Scientist: The target is phosphoribosyl-ATP pyrophosphatase from Hyphomicrobiales: MSAFTLQDLAAIISQRSGSSAEKSYTKSLLEGGKHRVAKKFGEEAFELALATVDGTNADVKAEAADVLYHMLVLLQARGIPVADVLNELETRTQQSGHQEKASRAPGG

The starting minibinder is: SPERERQLEANKQGVRNLFKAFDKIPLKEQIKLAEELTAKVKKHLAEEQAKKHPSPRIIALAGIFLAALKFLKGLAESHLAAQ

Folding the sequences together gives this model.
Amino acid sequence: MSAFTLQDLAAIISQRSGSSAEKSYTKSLLEGGKHRVAKKFGEEAFELALATVDGTNADVKAEAADVLYHMLVLLQARGIPVADVLNELETRTQQSGHQEKASRAPGG
Amino acid sequence: SPERERQLEANKQGVRNLFKAFDKIPLKEQIKLAEELTAKVKKHLAEEQAKKHPSPRIIALAGIFLAALKFLKGLAESHLAAQ
């Protein structure tokens, strides 16, 4: 049995972006534009941060799932395949520690 | 603990209410509100840091709200510039 992957989730989000906004939360977010999807991602990220300080493992897991979902909606809004993001991370993990620090933006 | 869970739910609702309140006002007023609220949270943070035994938890929570306000201000500035 294969594990559920970020690519699987991205495919689901892509399918939902083609649905009516009445039946798809994802479609309604995307119709709100880039500022709307960025704002919702930020809201969920701060809720995860709060859960990290005060929550149970279950709270953190639930909020992390929300963050992952809204990050992928943000990528969909900008037309960025999740594979491109994963390729970027793969490149970073193949570089030496010195090169990795020099090539990566702070805070990432 | 039940108290920690109640506090978590209150703080999460605080974040949701903050984002909702910002949605209800014009972008220029969002920037002003973010600046005003940032000053208030910074004052609260400074008061906690001045205590004999500051709470690392309260400091961390204040930091999270400061980051949220910085994010909301930056997003409003970006949105305003795009009009």

Colleague: Every structure and binding outcome here is computed, not measured.

Scientist: What do the binder substitutions F19A and I64T do? Phe19, on helix 1, touches target Lys39, Gly42, Glu43 and Phe46. Ile64, on helix 3, touches target Phe46, Ala49 and Leu50.

Colleague: The modelled interaction gets far weaker, so the starting design remains the incumbent. No reliable bound arrangement emerges, perhaps because two large nonpolar side chains shrink at once.

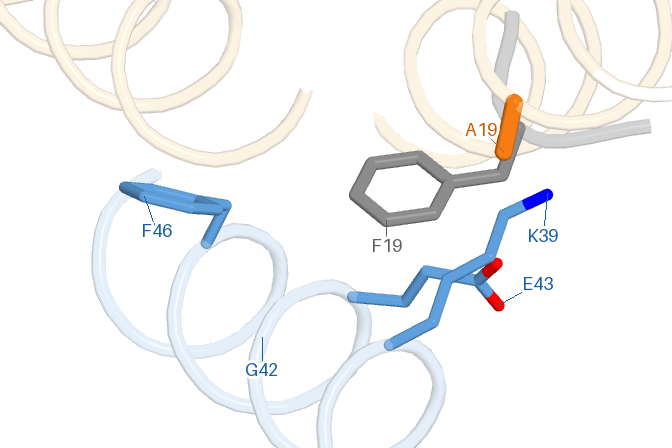
F19A beside target Lys39, Gly42, Glu43 and Phe46, with the old side chain gray, the new one orange and target residues blue. Each close-up shows one of several predicted models, with close polar atoms joined by dashes; the discussion ignores those that don't recur across predictions.

Scientist: And E5Q with S78E? Glu5 lies near the target's similarly charged Asp59, while Ser78 hydrogen-bonds to target His35.

Colleague: Predicted affinity is higher, making this variant the incumbent. Gln5 hydrogen-bonds to Asp59, and Glu78 keeps the His35 bond. Relieving repulsion plausibly helps, though either substitution could be responsible.

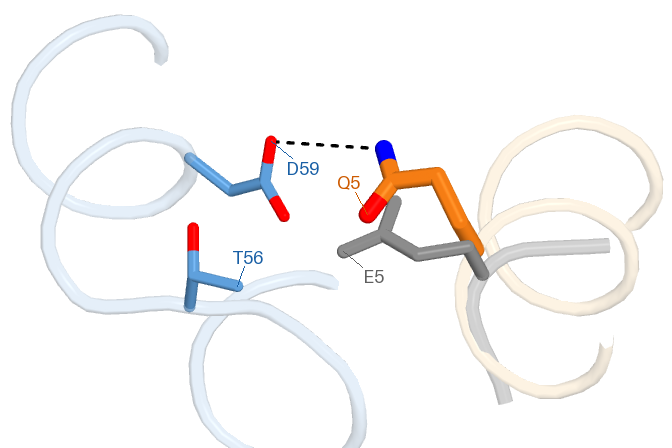
E5Q beside target Thr56 and Asp59.

Scientist: What about V15T and I64V? Val15 rests on target Leu50, and Ile64 on Ala49 and Leu50.

Colleague: The pair is predicted to be deleterious and is dropped. Thr15 adds a hydrogen bond to target Glu47 and Val64 reaches Phe46, but binder Leu8 and Asn11 leave Leu50. That lost packing may outweigh the gains.

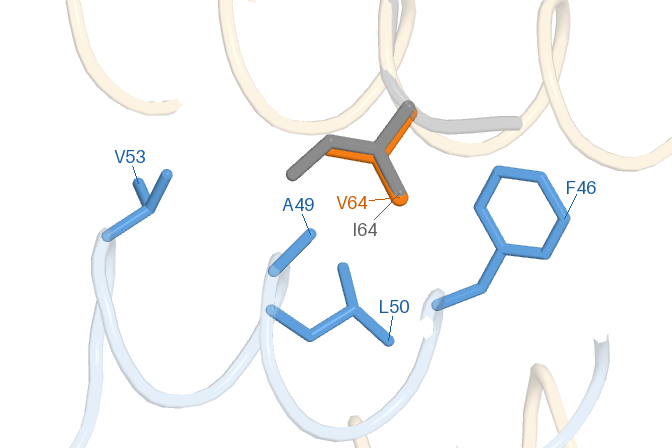
I64V beside target Phe46, Ala49, Leu50 and Val53.

Scientist: Next come N11R and H79G. Asn11 contacts target Leu50, and His79 leans on target His35.

Colleague: Predicted affinity is lower, so the incumbent stays. Arg11 still touches Leu50, but Gly79 makes no lasting contact. Glycine removes the ring and tends to loosen helices, which may explain the drop.

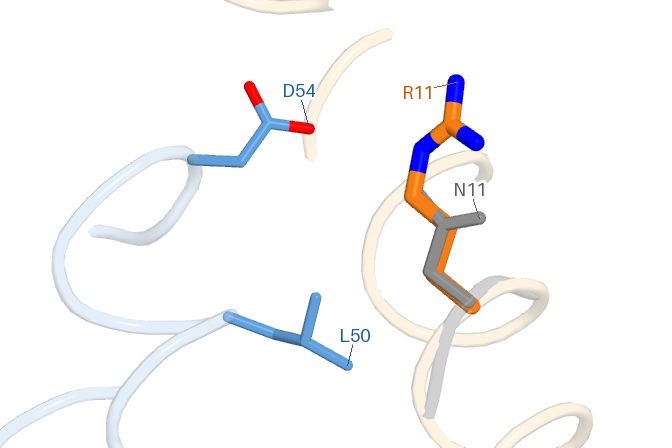
N11R beside target Leu50 and Asp54.

Scientist: How do V15Q and F71L fare? Val15 touches target Leu50, and Phe71 covers target Lys39, Gly42 and Phe46.

Colleague: This variant is predicted to bind far more weakly and is discarded. Gln15 reaches Phe46 as well as Leu50, while Leu71 loses Lys39. A polar amide may suit that greasy patch poorly, and leucine covers less than the ring.

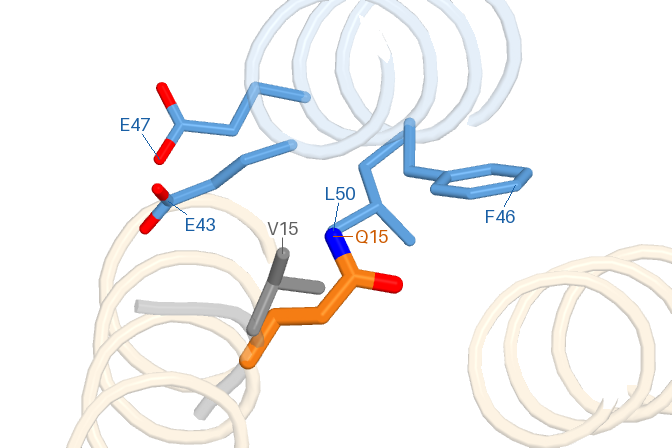
V15Q beside target Glu43, Phe46, Glu47 and Leu50.

Scientist: What if L61D accompanies I64K? Leu61 sits against target Val53, and Ile64 against Ala49 and Leu50.

Colleague: The modelled interaction gets much weaker, and neither is kept. Asp61 lies near target Asp54, and Lys64 retains only Leu50. Repulsion and a charge on nonpolar surface are both likely costs.

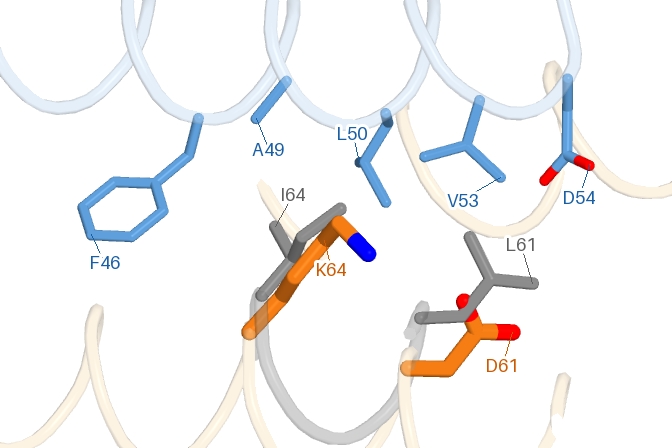
I64K and L61D beside target Phe46, Ala49, Leu50, Val53 and Asp54.

Scientist: And F19L with L61V? Phe19 spans target Lys39, Gly42, Glu43 and Phe46, while Leu61 meets Val53.

Colleague: Predicted affinity is lower, leaving the incumbent in place. Leu19 keeps only Lys39 and Glu43, Val61 shifts to Leu50, and binder Ala67 loses Phe46. The smaller side chains probably fill the interface less well.

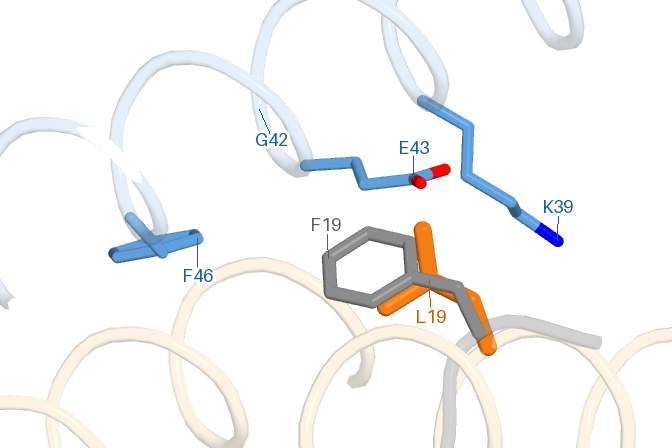
F19L beside target Lys39, Gly42, Glu43 and Phe46.

Scientist: Consider Q7S and V15L, both on helix 1. Gln7 has no lasting target contact, and Val15 touches Leu50.

Colleague: Together they are predicted to be beneficial, giving a new incumbent. Ser7 hydrogen-bonds to target Asp54, and Leu15 spans Phe46, Glu47 and Leu50. Both the bond and the broader nonpolar coverage could contribute.

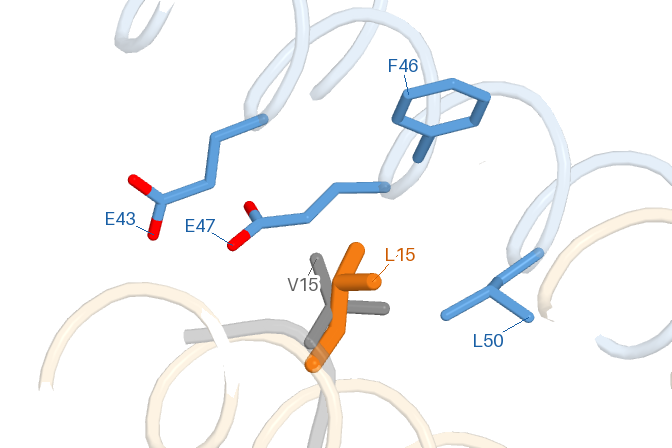
V15L beside target Glu43, Phe46, Glu47 and Leu50.

Scientist: What of R4H, Q5N, A67F and F71Y? Arg4 salt-bridges target Asp54 and bonds to Val53's backbone, and Gln5 grazes Thr56. Ala67 and Phe71 share target Phe46, with Phe71 also on Lys39 and Gly42.

Colleague: The set is predicted to be strongly deleterious and is rejected. His4 loses both polar links, Asn5 makes no lasting contact, and Tyr71 trades Lys39 for target Ala38, bonding to its backbone. Phe67 still touches Phe46 but may crowd it. No single cause can be isolated.

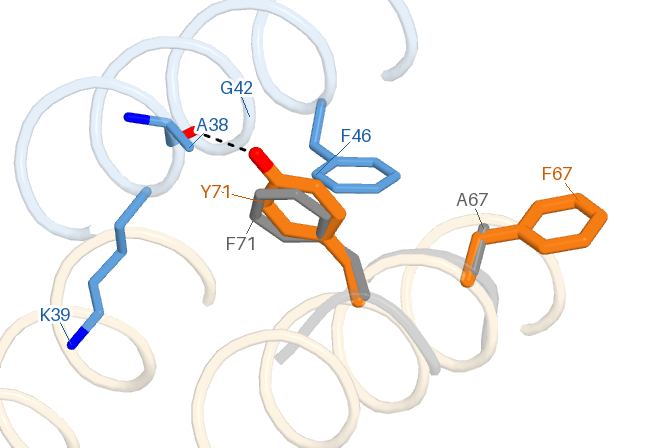
F71Y and A67F beside target Ala38, Lys39, Gly42 and Phe46.

Scientist: How about L8F and I64N? Leu8 contacts target Leu50, Ala51 and Asp59, and Ile64 contacts Phe46, Ala49 and Leu50.

Colleague: The pair is predicted to be roughly neutral, so the incumbent stands. Phe8 adds target Asp54 and Gly55, while Asn64 exchanges packing for a hydrogen bond to Phe46's backbone. Gains and losses may cancel.

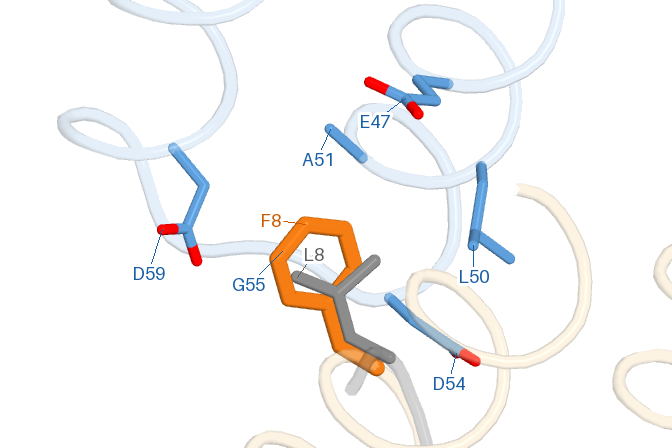
L8F beside target Glu47, Leu50, Ala51, Asp54, Gly55 and Asp59.

Scientist: Now take A39P, L61N, A68V and L69H. Binder Ala39, on helix 2, and Leu69 have no lasting target contacts. Leu61 touches target Val53, and Ala68 touches Phe46.

Colleague: This variant is predicted to bind more tightly and becomes the incumbent. Asn61 keeps Val53 and hydrogen-bonds to Asp54, Val68 stays on Phe46, and binder Arg57 and Ala60 gain Val53. Pro39 and His69 remain off the interface. A neutral donor seems suited to Asp54, but the credit cannot be divided.

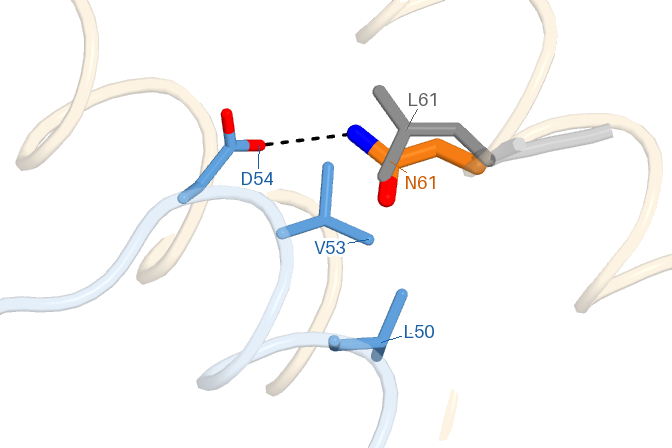
L61N beside target Leu50, Val53 and Asp54.

Scientist: What happens with L8M and L15A? Leu8 lies on target Leu50, Ala51 and Asp59, and Leu15 on Phe46, Glu47 and Leu50.

Colleague: Predicted affinity is far lower, so both leucines stay. Met8 moves to target Asp54 and Gly55, and Ala15 only brushes Leu50. Uncovering Leu50 probably hurts, as may the loss of binder Lys12's salt bridge to Glu63.

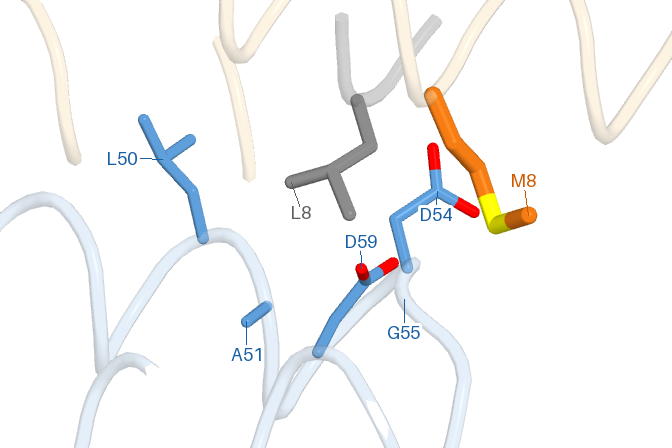
L8M beside target Leu50, Ala51, Asp54, Gly55 and Asp59.

Scientist: And S7D with F71Y? Ser7 bonds to target Asp54, and Phe71 covers Lys39, Gly42 and Phe46.

Colleague: The modelled interaction gets weaker, and the incumbent holds. Tyr71 keeps those contacts and bonds to target Ala38's backbone, but Asp7 faces Asp54. Repulsion is a likely cause, though binder Leu75 also leaves His35.

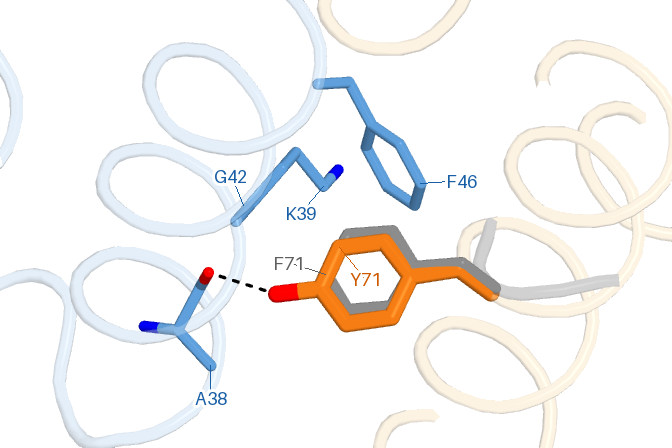
F71Y beside target Ala38, Lys39, Gly42 and Phe46.

Scientist: What about R16E, A67L, F71V and E78S? Arg16 salt-bridges target Glu47, Ala67 touches Phe46, Phe71 covers Lys39, Gly42 and Phe46, and Glu78 bonds to His35.

Colleague: They are predicted to be strongly deleterious and are set aside. Glu16 confronts Glu47, Leu67 and Val71 touch only Phe46, and Ser78 loses His35. Charge reversal and reduced coverage probably add up.

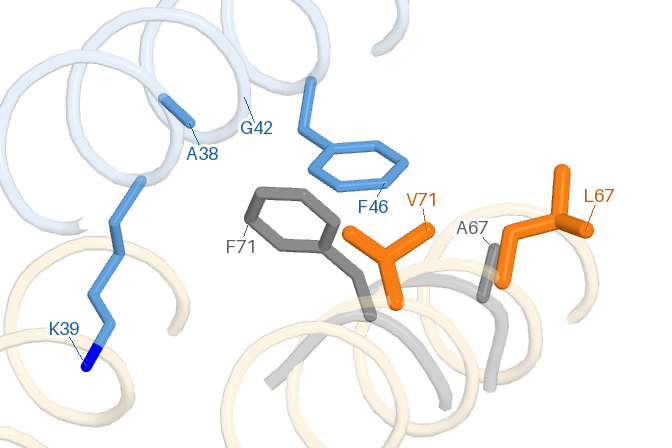
F71V and A67L beside target Ala38, Lys39, Gly42 and Phe46.

Scientist: How do L8V and E78R compare? Leu8 meets target Leu50, Ala51 and Asp59, while Glu78 bonds to His35.

Colleague: This variant is predicted to bind much more weakly, so the incumbent remains. Val8 touches only target Asp54, Arg78 hardly reaches His35, and binder Ser7 loses its bond. Both ends of the interface seem to loosen.

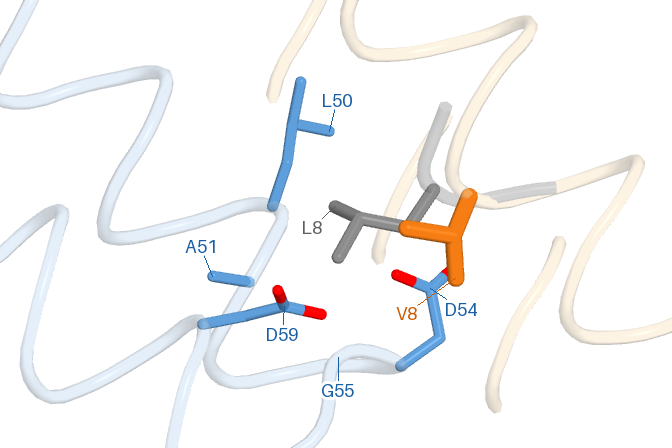
L8V beside target Leu50, Ala51, Asp54, Gly55 and Asp59.

Scientist: And R4E, L8F, F19E and N61S? Arg4 now just grazes target Val53 and Asp54, and Leu8 touches Leu50, Ala51 and Asp59. Phe19 rests on target Lys39 and Glu43, while Asn61 contacts Val53 and bonds to Asp54.

Colleague: Predicted affinity is much lower, and none is retained. Phe8 again adds Asp54 and Gly55, but Glu4 only brushes Asp54, Ser61 loses the hydrogen bond, and Glu19 sits by target Glu43 and Glu47. Adding acids to an acidic surface probably contributes.

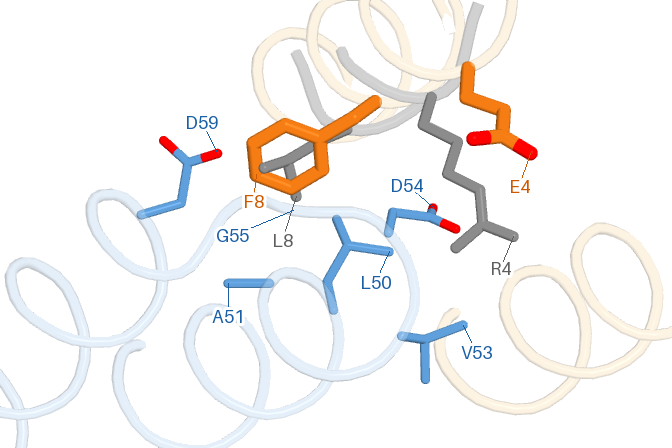
L8F and R4E beside target Leu50, Ala51, Val53, Asp54, Gly55 and Asp59.

Scientist: Which design is best overall?

Colleague: The one carrying E5Q, Q7S, V15L, A39P, L61N, A68V, L69H and S78E. It has a confidently modelled interface and is predicted to bind far more tightly than the start: SPERQRSLEANKQGLRNLFKAFDKIPLKEQIKLAEELTPKVKKHLAEEQAKKHPSPRIIANAGIFLAVHKFLKGLAEEHLAAQ

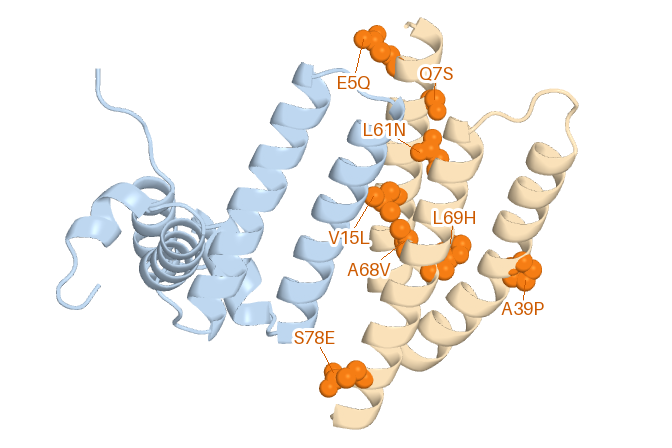
The final complex, with the target pale blue, the binder pale orange and side chains that differ from the start as orange spheres.

Scientist: What does this target want from a binder?

Colleague: The predictions favor nonpolar coverage of target Phe46 and Leu50 from binder helices 1 and 3, using Leu8, Leu15, Ile64, and compact Ala67 and Val68. Phe8 with Asn64 is a tolerated alternative. Phenylalanines at binder positions 19 and 71 are favored against the target's Lys39 to Phe46 stretch.

Around that core, the target's acids suit neutral donors or positive charges: binder Ser7, Asn61 and Arg57 for Asp54, Arg16 for Glu47, and Lys12 for Glu63. Binder Asp23 pairs with target Lys39, while Leu75, Glu78 and His79 hold His35.

The predictions disfavor acids at binder positions 7, 16, 19 and 61, lysine at 64, and smaller side chains at 8, 15, 19 and 71. Because substitutions always come in groups, each single-position preference remains an inference.